Engineer: The target is a DUF5082 domain-containing protein from Clonostachys: MASITQLQYTEQRLAEEIQTTENTMAESVRRRKKLNEDFWPRYAQMGRHTDAAQQAKQQFQDDLHRMIEVEVLMKKRKTKLDAELANVRIQLDFLQ

The starting antibody Fv, numbered sequentially along each chain (H: heavy, L: light, target residues unprefixed), is: VH: EVQLQQSGAELVRPGALVKLSCKASGFVNEGDELHWVKQRPEQGLELIGWIFPGKNDAIYDPKFQDKASITADTSSNTAYLQLSSLTSEDTAVYYCARSPYGEHPYWGQGTTLTVSS VL: DIKMTQSPSSMSASLGESVTITCKASRDVRLYVSWYQQKPWKSPKTLIYYTVLLEDGVPSRFSGSGSGQDYSLTISSLESDDTATYYCLQDYDDYETFGSGTKLELK

Structure prediction before any mutation:
């Protein structure tokens, strides 16, 4: 049986974990935008039908794919943390 | 924000040639893509092709290779879709869409082309 | 040429329900899938890009998921404003391809 103090501690911890997850997602967004801003002007200049351009695009797609995979994982983590925090807040409202 | 203004509706006869335009508000960057998309009445969306406007480097879906010509004039921030040998199959709404730095596109309002004998 | 097989072609649902629309790619498109909403006489509107990322201004009741060849759009807590046709798109290769569309009507 959790006390009000234990629930308040858990609430604070979950809020901090949510903030850290949001910060990680924001950094991933910045990196992904930078990757796009660096790649597309270069690709436009390379003549897209050359072997060099296709190689560069494949490397770009691999890098972007990895970033999106991280963002998917962070979204799942945030959804779980949001649900846990909501549950803790419901319990706190019930107790005071 | 980038807005795309497309040319007005066209009513043309079979066998004719038409040139549709799509003007971007603001500067079009070297790495931006501009797409042309076809939608026949009560049908889905089909890519015609896309272009890097600064390079005038277009790629076409094979279905449209012999039908469509995509060009751009960076001095006026305008892209063009030329359609040749028009048939009733070409009756559709034509959309342009711009993808800044390869990101998700912003769409124009569409241009209705009617090919009628 | 990558084919996107979208299903169902049409559906009806009630306000407040949750619906899921699916797209199957003919090969792995590595999360390069986006979803669009199109209302009659309007141009398409981006809802989701990179499978899971919500476009600014789109309500959180829209969500995307998937990997490999299998992708889905889920709309929870349906509102009357959600009556539209929905399209998936893959942009993994140079020949971007759309799904055939799913017409959603509210009962």

Analyst: All structures and outcomes here are computational predictions about the interface, not measurements.

Engineer: What does L:Y32F do in the first round?

Analyst: This CDR-L1 tyrosine rests against Q61 and L64 on a target helix. Phenylalanine outperforms it in silico and enters the template. It keeps those contacts, while L:D94 gains a hydrogen bond to Y43. The hydroxyl may be a poor fit beside the nonpolar L64.

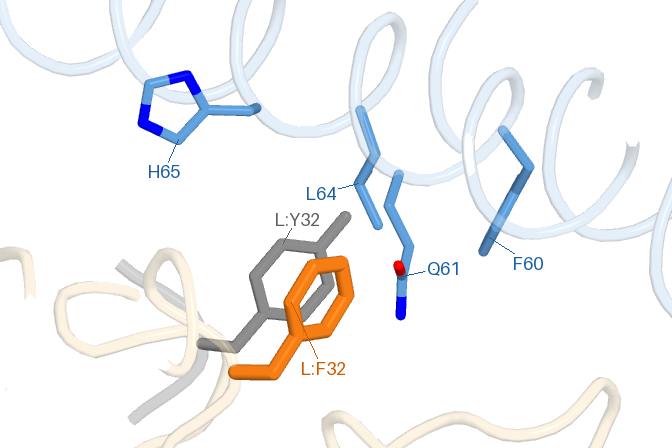
L:Y32F near Q61 and L64, with the old side chain gray, the new one orange and target residues blue. Throughout, dashed lines are the polar contacts of just the one model drawn; the text goes by what most predictions agree on, which may be fewer bonds.

Engineer: What about H:E30I in CDR-H1?

Analyst: The glutamate only grazes P41, A44 and Q45. Predicted binding is essentially unchanged, so the template stands. Isoleucine settles against P41 and Q45, but that packing apparently adds little.

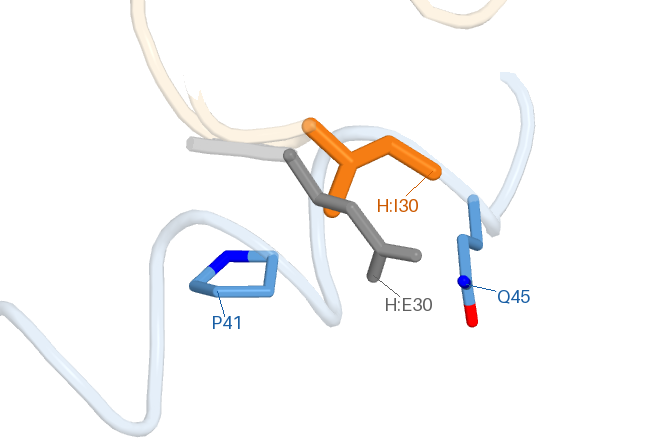
H:E30I beside P41 and Q45.

Engineer: And H:E30V+L:F32Y+L:Y50G+L:L53I?

Analyst: H:E30 makes glancing contact, L:F32 meets Q61 and L64, and in CDR-L2, L:Y50 covers L64 and I68 while L:L53 touches R32. Predicted affinity falls sharply, and no reliable complex emerges. Losing the L:Y50 ring may expose a hydrophobic patch, though the changes cannot be separated.

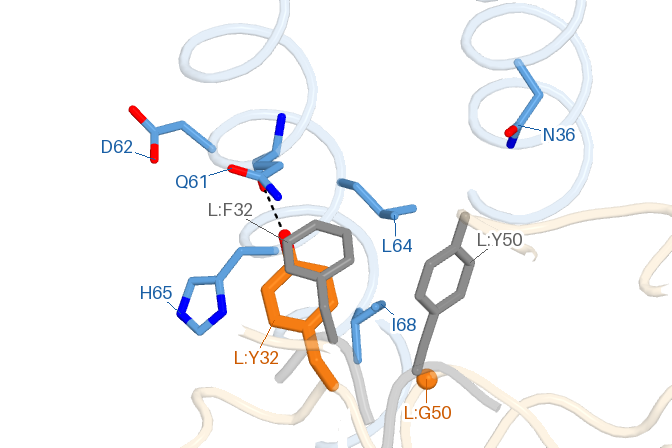
L:F32Y and L:Y50G near Q61, L64 and I68.

Engineer: How does H:Y101N fare in CDR-H3?

Analyst: The tyrosine lies against N36, E37 and P41, with a backbone hydrogen bond to W40. Predicted affinity holds steady, and the template stays. Asparagine retains only the E37 contact, so the ring seems dispensable.

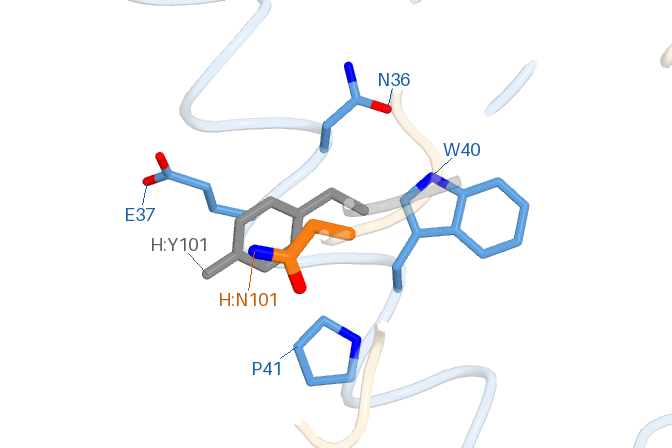
H:Y101N among N36, E37, W40 and P41.

Engineer: Suppose we take H:F52H+H:D57T+L:R30N+L:L31R.

Analyst: In CDR-H2, H:F52 nestles among W40, Y43, A44 and R48, and H:D57 forms a salt bridge and backbone hydrogen bond with R48. L:R30 pairs with D62, and L:L31 touches H65. The set underperforms badly in silico, leaving the binder's placement uncertain. Removing salt bridges while making hydrophobic contacts polar plausibly costs too much.

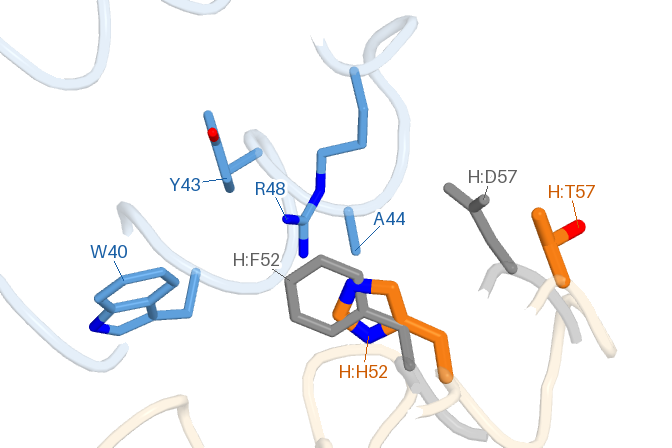
H:F52H and H:D57T near W40, Y43, A44 and R48.

Engineer: What happens with H:E33Y+H:Y101T+L:Y50Q+L:D94E?

Analyst: H:E33 touches W40, H:Y101 spans N36 to P41, and L:Y50 covers L64 and I68. L:D94, in CDR-L3, bonds to Y43 and pairs with K57. Predicted binding is weaker. Both new heavy-chain residues still reach W40, but L:Q50 keeps only I68, L:E94 merely brushes R48, and H:E103 loses its hydrogen bond to N36. Despite an equal charge, glutamate may be too long for the K57 pairing, though other losses could matter as much.

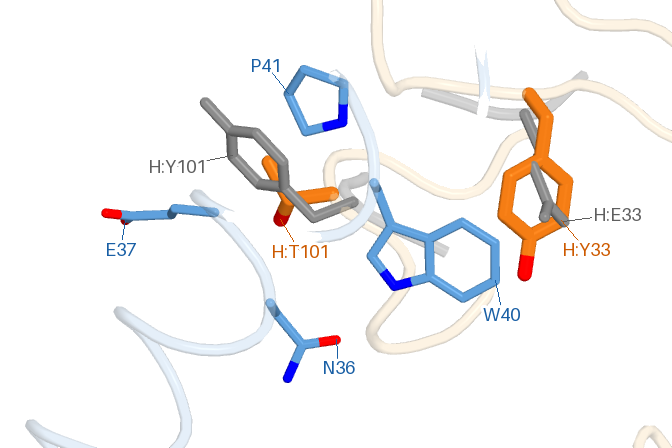
H:Y101T and H:E33Y near N36, E37, W40 and P41.

Engineer: Where does L:F32L take us?

Analyst: The ring sits against Q61 and L64. With leucine, predicted binding is about level, so phenylalanine stays. Leucine hardly reaches either residue, and the L:D94 bond to Y43 goes. New contacts may compensate: L:R30 with H65, L:L31 with I68, and L:V52 with K75.

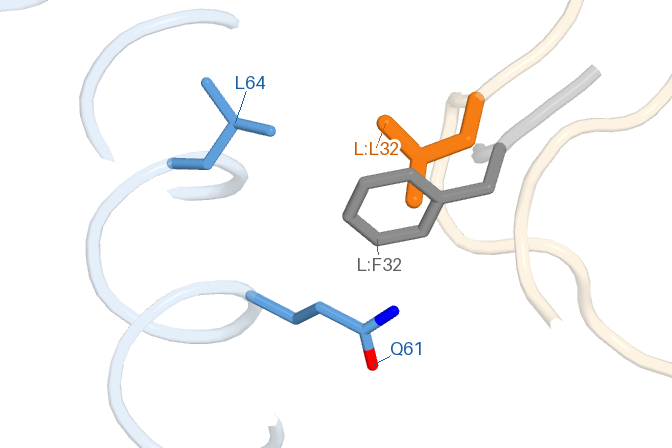
L:F32L beside Q61 and L64.

Engineer: How about H:D57T+H:Y101M+L:F32T+L:D94E?

Analyst: The old residues engage R48, the N36 to P41 stretch, Q61 and L64, and Y43 and K57, respectively. This is predicted to diminish binding greatly, with no trustworthy arrangement to inspect. Disturbing both aspartates while shrinking L:F32 could loosen several anchors together.

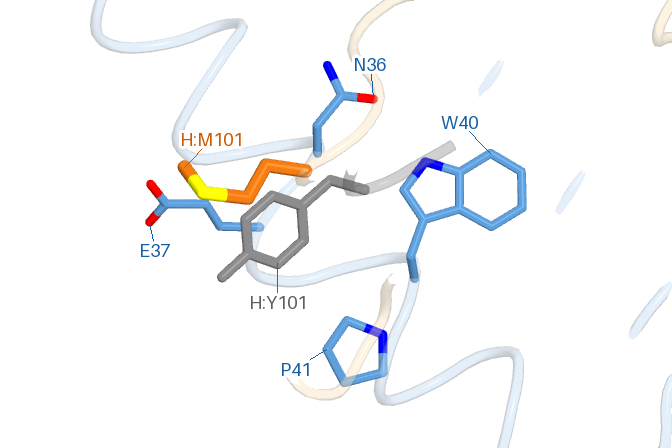
H:Y101M near N36, E37, W40 and P41.

Engineer: And H:Y101H alone?

Analyst: It replaces the tyrosine touching N36, E37, W40 and P41. The two perform alike in silico, and the template is unchanged. Histidine keeps all but the P41 contact, and L:R30 gains H65. The position appears tolerant.

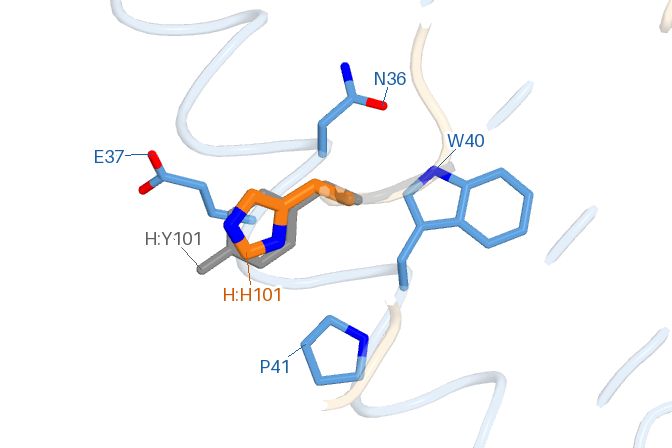
H:Y101H among N36, E37, W40 and P41.

Engineer: What comes of H:F52P+H:Y101D+L:R30L+L:Y92F?

Analyst: H:F52 occupies its site by W40, H:Y101 lies along N36 to P41, L:R30 pairs with D62, and L:Y92 contacts Q61, including through a backbone hydrogen bond. Predicted affinity plunges, and the binding geometry is unresolved. Proline might distort CDR-H2, and aspartate might repel E37, but neither is examined alone.

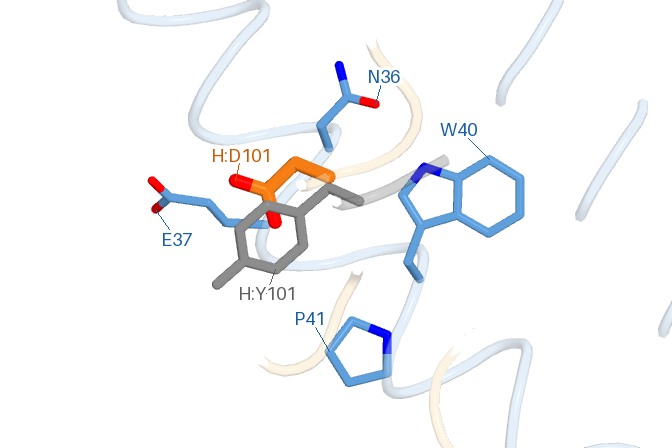
H:Y101D near N36, E37, W40 and P41.

Engineer: Now consider H:E30I+H:Y101N+L:R30K+L:V52A.

Analyst: H:E30 skims P41, A44 and Q45, H:Y101 lies along N36 to P41, L:R30 pairs with D62, and L:V52 touches V72. The combination is predicted to boost binding and becomes the template. H:I30 meets P41 and Q45, and H:N101 keeps E37 and W40. L:K30 trades D62 for packing and a backbone hydrogen bond with H65, L:A52 makes a backbone bond with K75, and L:L31 adds I68 and E69. Each heavy-chain change is neutral alone, so the gain may reflect a closer light-chain fit or the changes acting together.

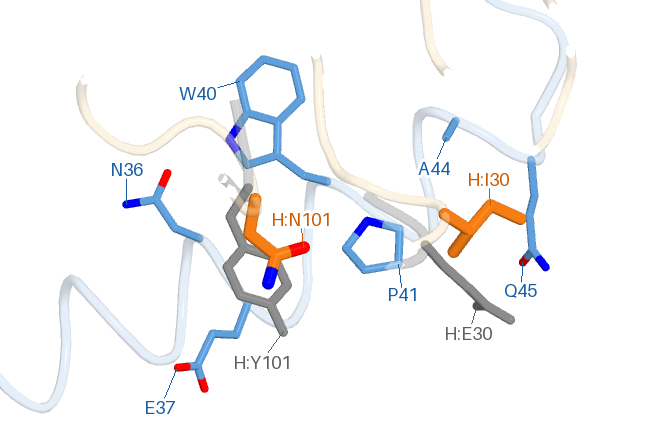
H:Y101N and H:E30I near E37, W40, P41 and Q45.

Engineer: What does H:I30L+H:G31F+H:F52L+L:A52Q give?

Analyst: H:I30 contacts P41 and Q45, H:G31 skirts W40, P41 and A44, H:F52 meets W40, Y43 and A44, and L:A52 bonds with K75. Predicted binding is far weaker, with no dependable placement. Enlarging the glycine and alanine may crowd the interface, and leucine may not replace the ring at H:52.

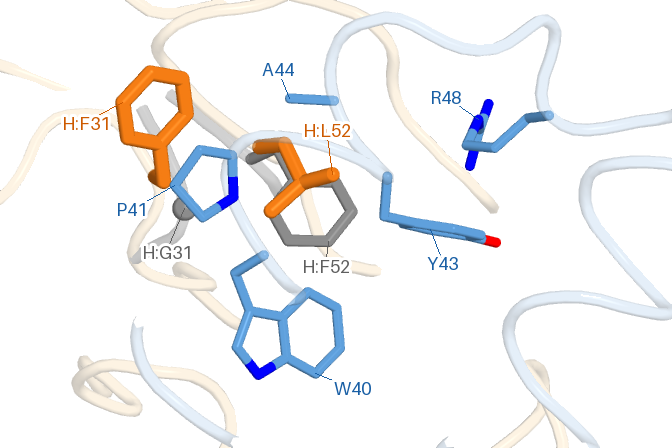
H:F52L and H:G31F near W40, P41, Y43 and A44.

Engineer: And L:F32A?

Analyst: The phenylalanine still lies against Q61 and L64. Alanine underperforms in silico. It makes no lasting target contact, and H:N101 loses E37. Since leucine is tolerated in the earlier template, the position probably needs hydrophobic bulk more than aromaticity.

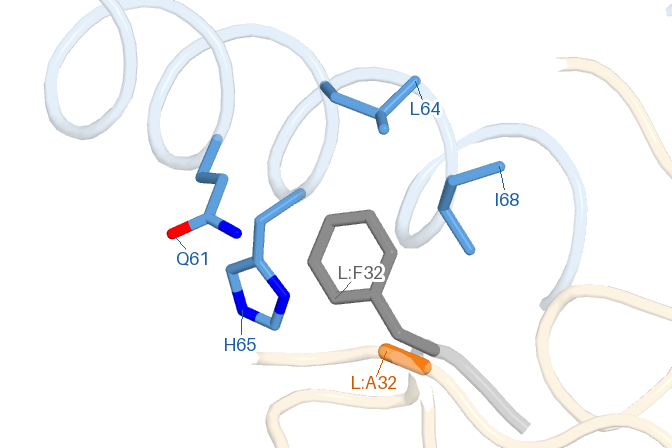
L:F32A near Q61, L64, H65 and I68.

Engineer: What about L:Y49F in the framework?

Analyst: The tyrosine only brushes R32 on the target. Predicted affinity hardly moves, and the template stands. Phenylalanine makes the same faint contact, suggesting the hydroxyl contributes little.

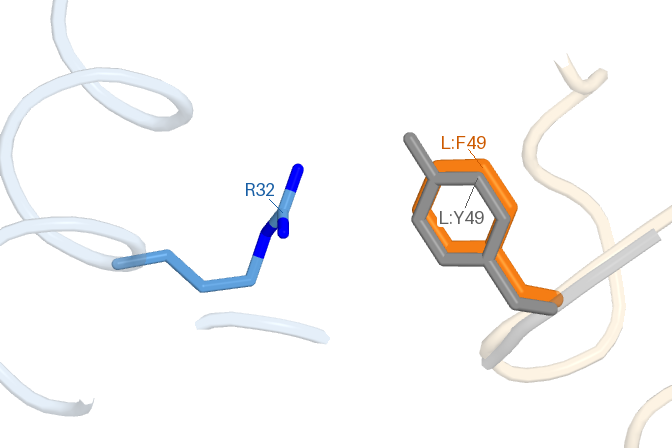
L:Y49F beside the target's R32.

Engineer: How does H:E33R+H:D57L+H:G102K+H:E103S fare?

Analyst: H:E33 touches W40 and H:D57 pairs with R48, while H:G102 grazes N36 and W40, and H:E103 grazes K33. The set underperforms by a wide margin in silico. H:R33 keeps W40, H:L57 meets A44 instead of R48, H:K102 skims K33 and E37, and H:S103 loses contact. L:D94 picks up R48, but H:I30 loses Q45 and H:N101 loses E37. Swapping acids out and bases in probably suits a surface bearing R32, K33 and R48 poorly.

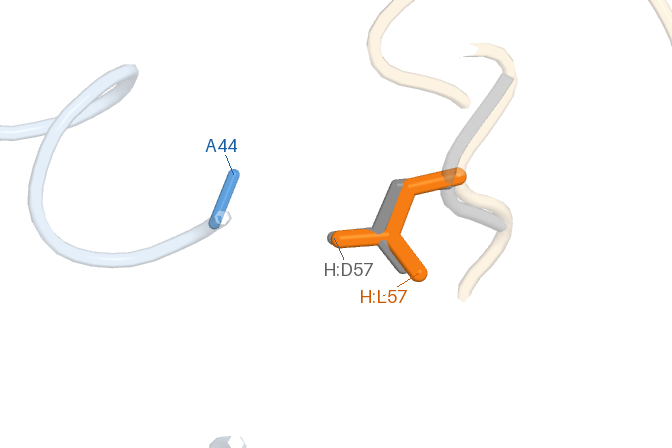
H:D57L near A44, with the old binder overlaid on the new pose.

Engineer: What happens with H:G54Y+H:K55N+H:P105F+L:Y95P?

Analyst: H:K55, in CDR-H2, lightly touches A44 and Q45, and the others have no consistent target contact. Predicted affinity rises, making this the template. H:N55 hydrogen-bonds to the backbone of A44, and H:E103 gains a salt bridge with R32, although the H:N101 contact with E37 and the L:A52 bond with K75 disappear. The asparagine's short polar side chain may help, but so might the other three, which remain out of contact yet could reshape their loops.

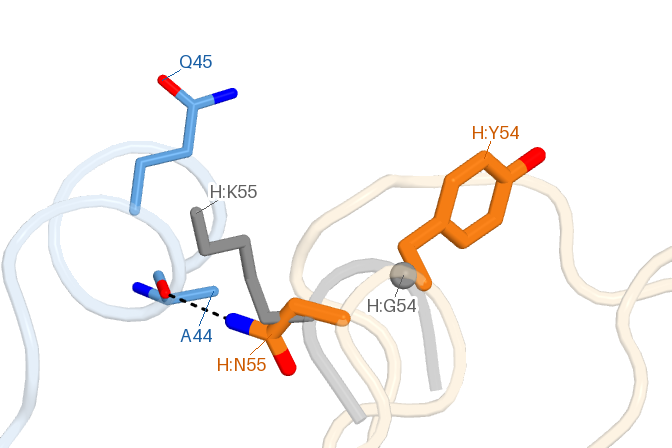
H:K55N and H:G54Y near A44 and Q45.

Engineer: And L:E55A?

Analyst: This CDR-L2 glutamate has no regular contact with the target. Predicted binding stays much the same, so the template is kept. Alanine is also out of reach. H:F52 and H:D57 gain contacts with R48, and L:A52 regains K75, shifts with no evident cause or net benefit.

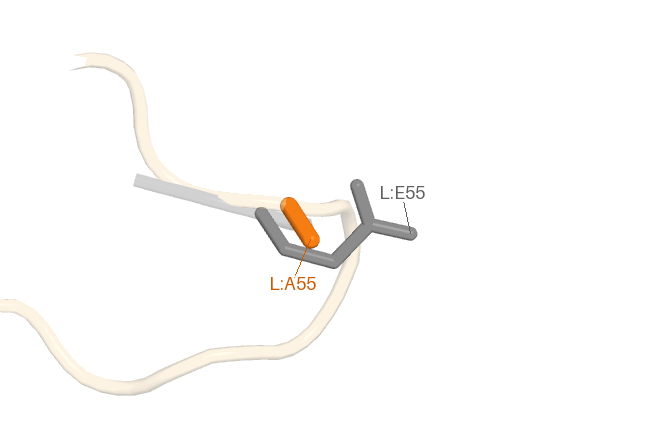
L:E55A, with no target residue close enough to draw.

Engineer: Which design comes out best overall?

Analyst: The one carrying H:E30I+H:G54Y+H:K55N+H:Y101N+H:P105F+L:R30K+L:Y32F+L:V52A+L:Y95P. Its predicted binding is much stronger than the starting design's, though its modelled interface is only moderately certain. Its sequence is: VH: EVQLQQSGAELVRPGALVKLSCKASGFVNIGDELHWVKQRPEQGLELIGWIFPYNNDAIYDPKFQDKASITADTSSNTAYLQLSSLTSEDTAVYYCARSPNGEHFYWGQGTTLTVSS VL: DIKMTQSPSSMSASLGESVTITCKASRDVKLFVSWYQQKPWKSPKTLIYYTALLEDGVPSRFSGSGSGQDYSLTISSLESDDTATYYCLQDYDDPETFGSGTKLELK

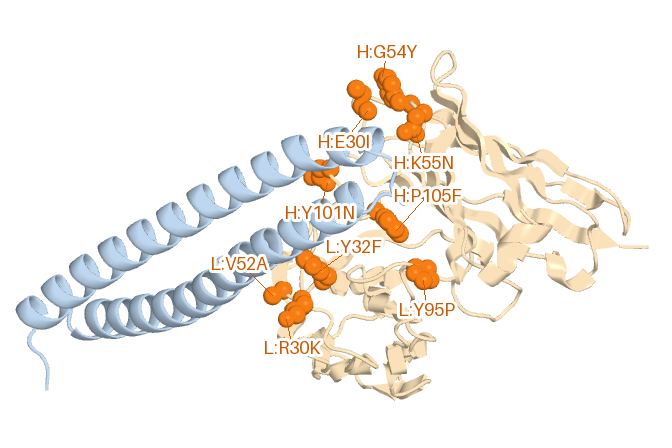
The whole final complex, with the target pale blue, the binder pale orange and side chains that differ from the start as orange spheres.

Engineer: So what does this target want from a binder?

Analyst: The predictions favor hydrophobic cover of the helical face around L64 and I68, supplied by L:L31, L:F32 and L:Y50. L:32 has the clearest evidence: phenylalanine is preferred to tyrosine, leucine is tolerated, and alanine falls short. Alongside, L:Y92 engages Q61, L:K30 meets H65, and the small L:A52 and L:L53 reach V72 and E71.

On the heavy chain, the favored design has an aromatic H:F52 against W40, Y43 and A44, a polar H:N55 bonding to A44's backbone, and H:I59 against R48. Acids meet the target's bases: H:D57 with R48, H:E103 with R32, and L:D94 with K57. H:30, H:101, L:49 and L:55 accept the single changes tried.

The predictions argue against stripping bulk from L:32, replacing the H:F52 or L:Y50 rings, altering those acids, or adding positive charge near the target's basic residues. Only the first caution rests on an isolated change; the rest are inferred from combinations.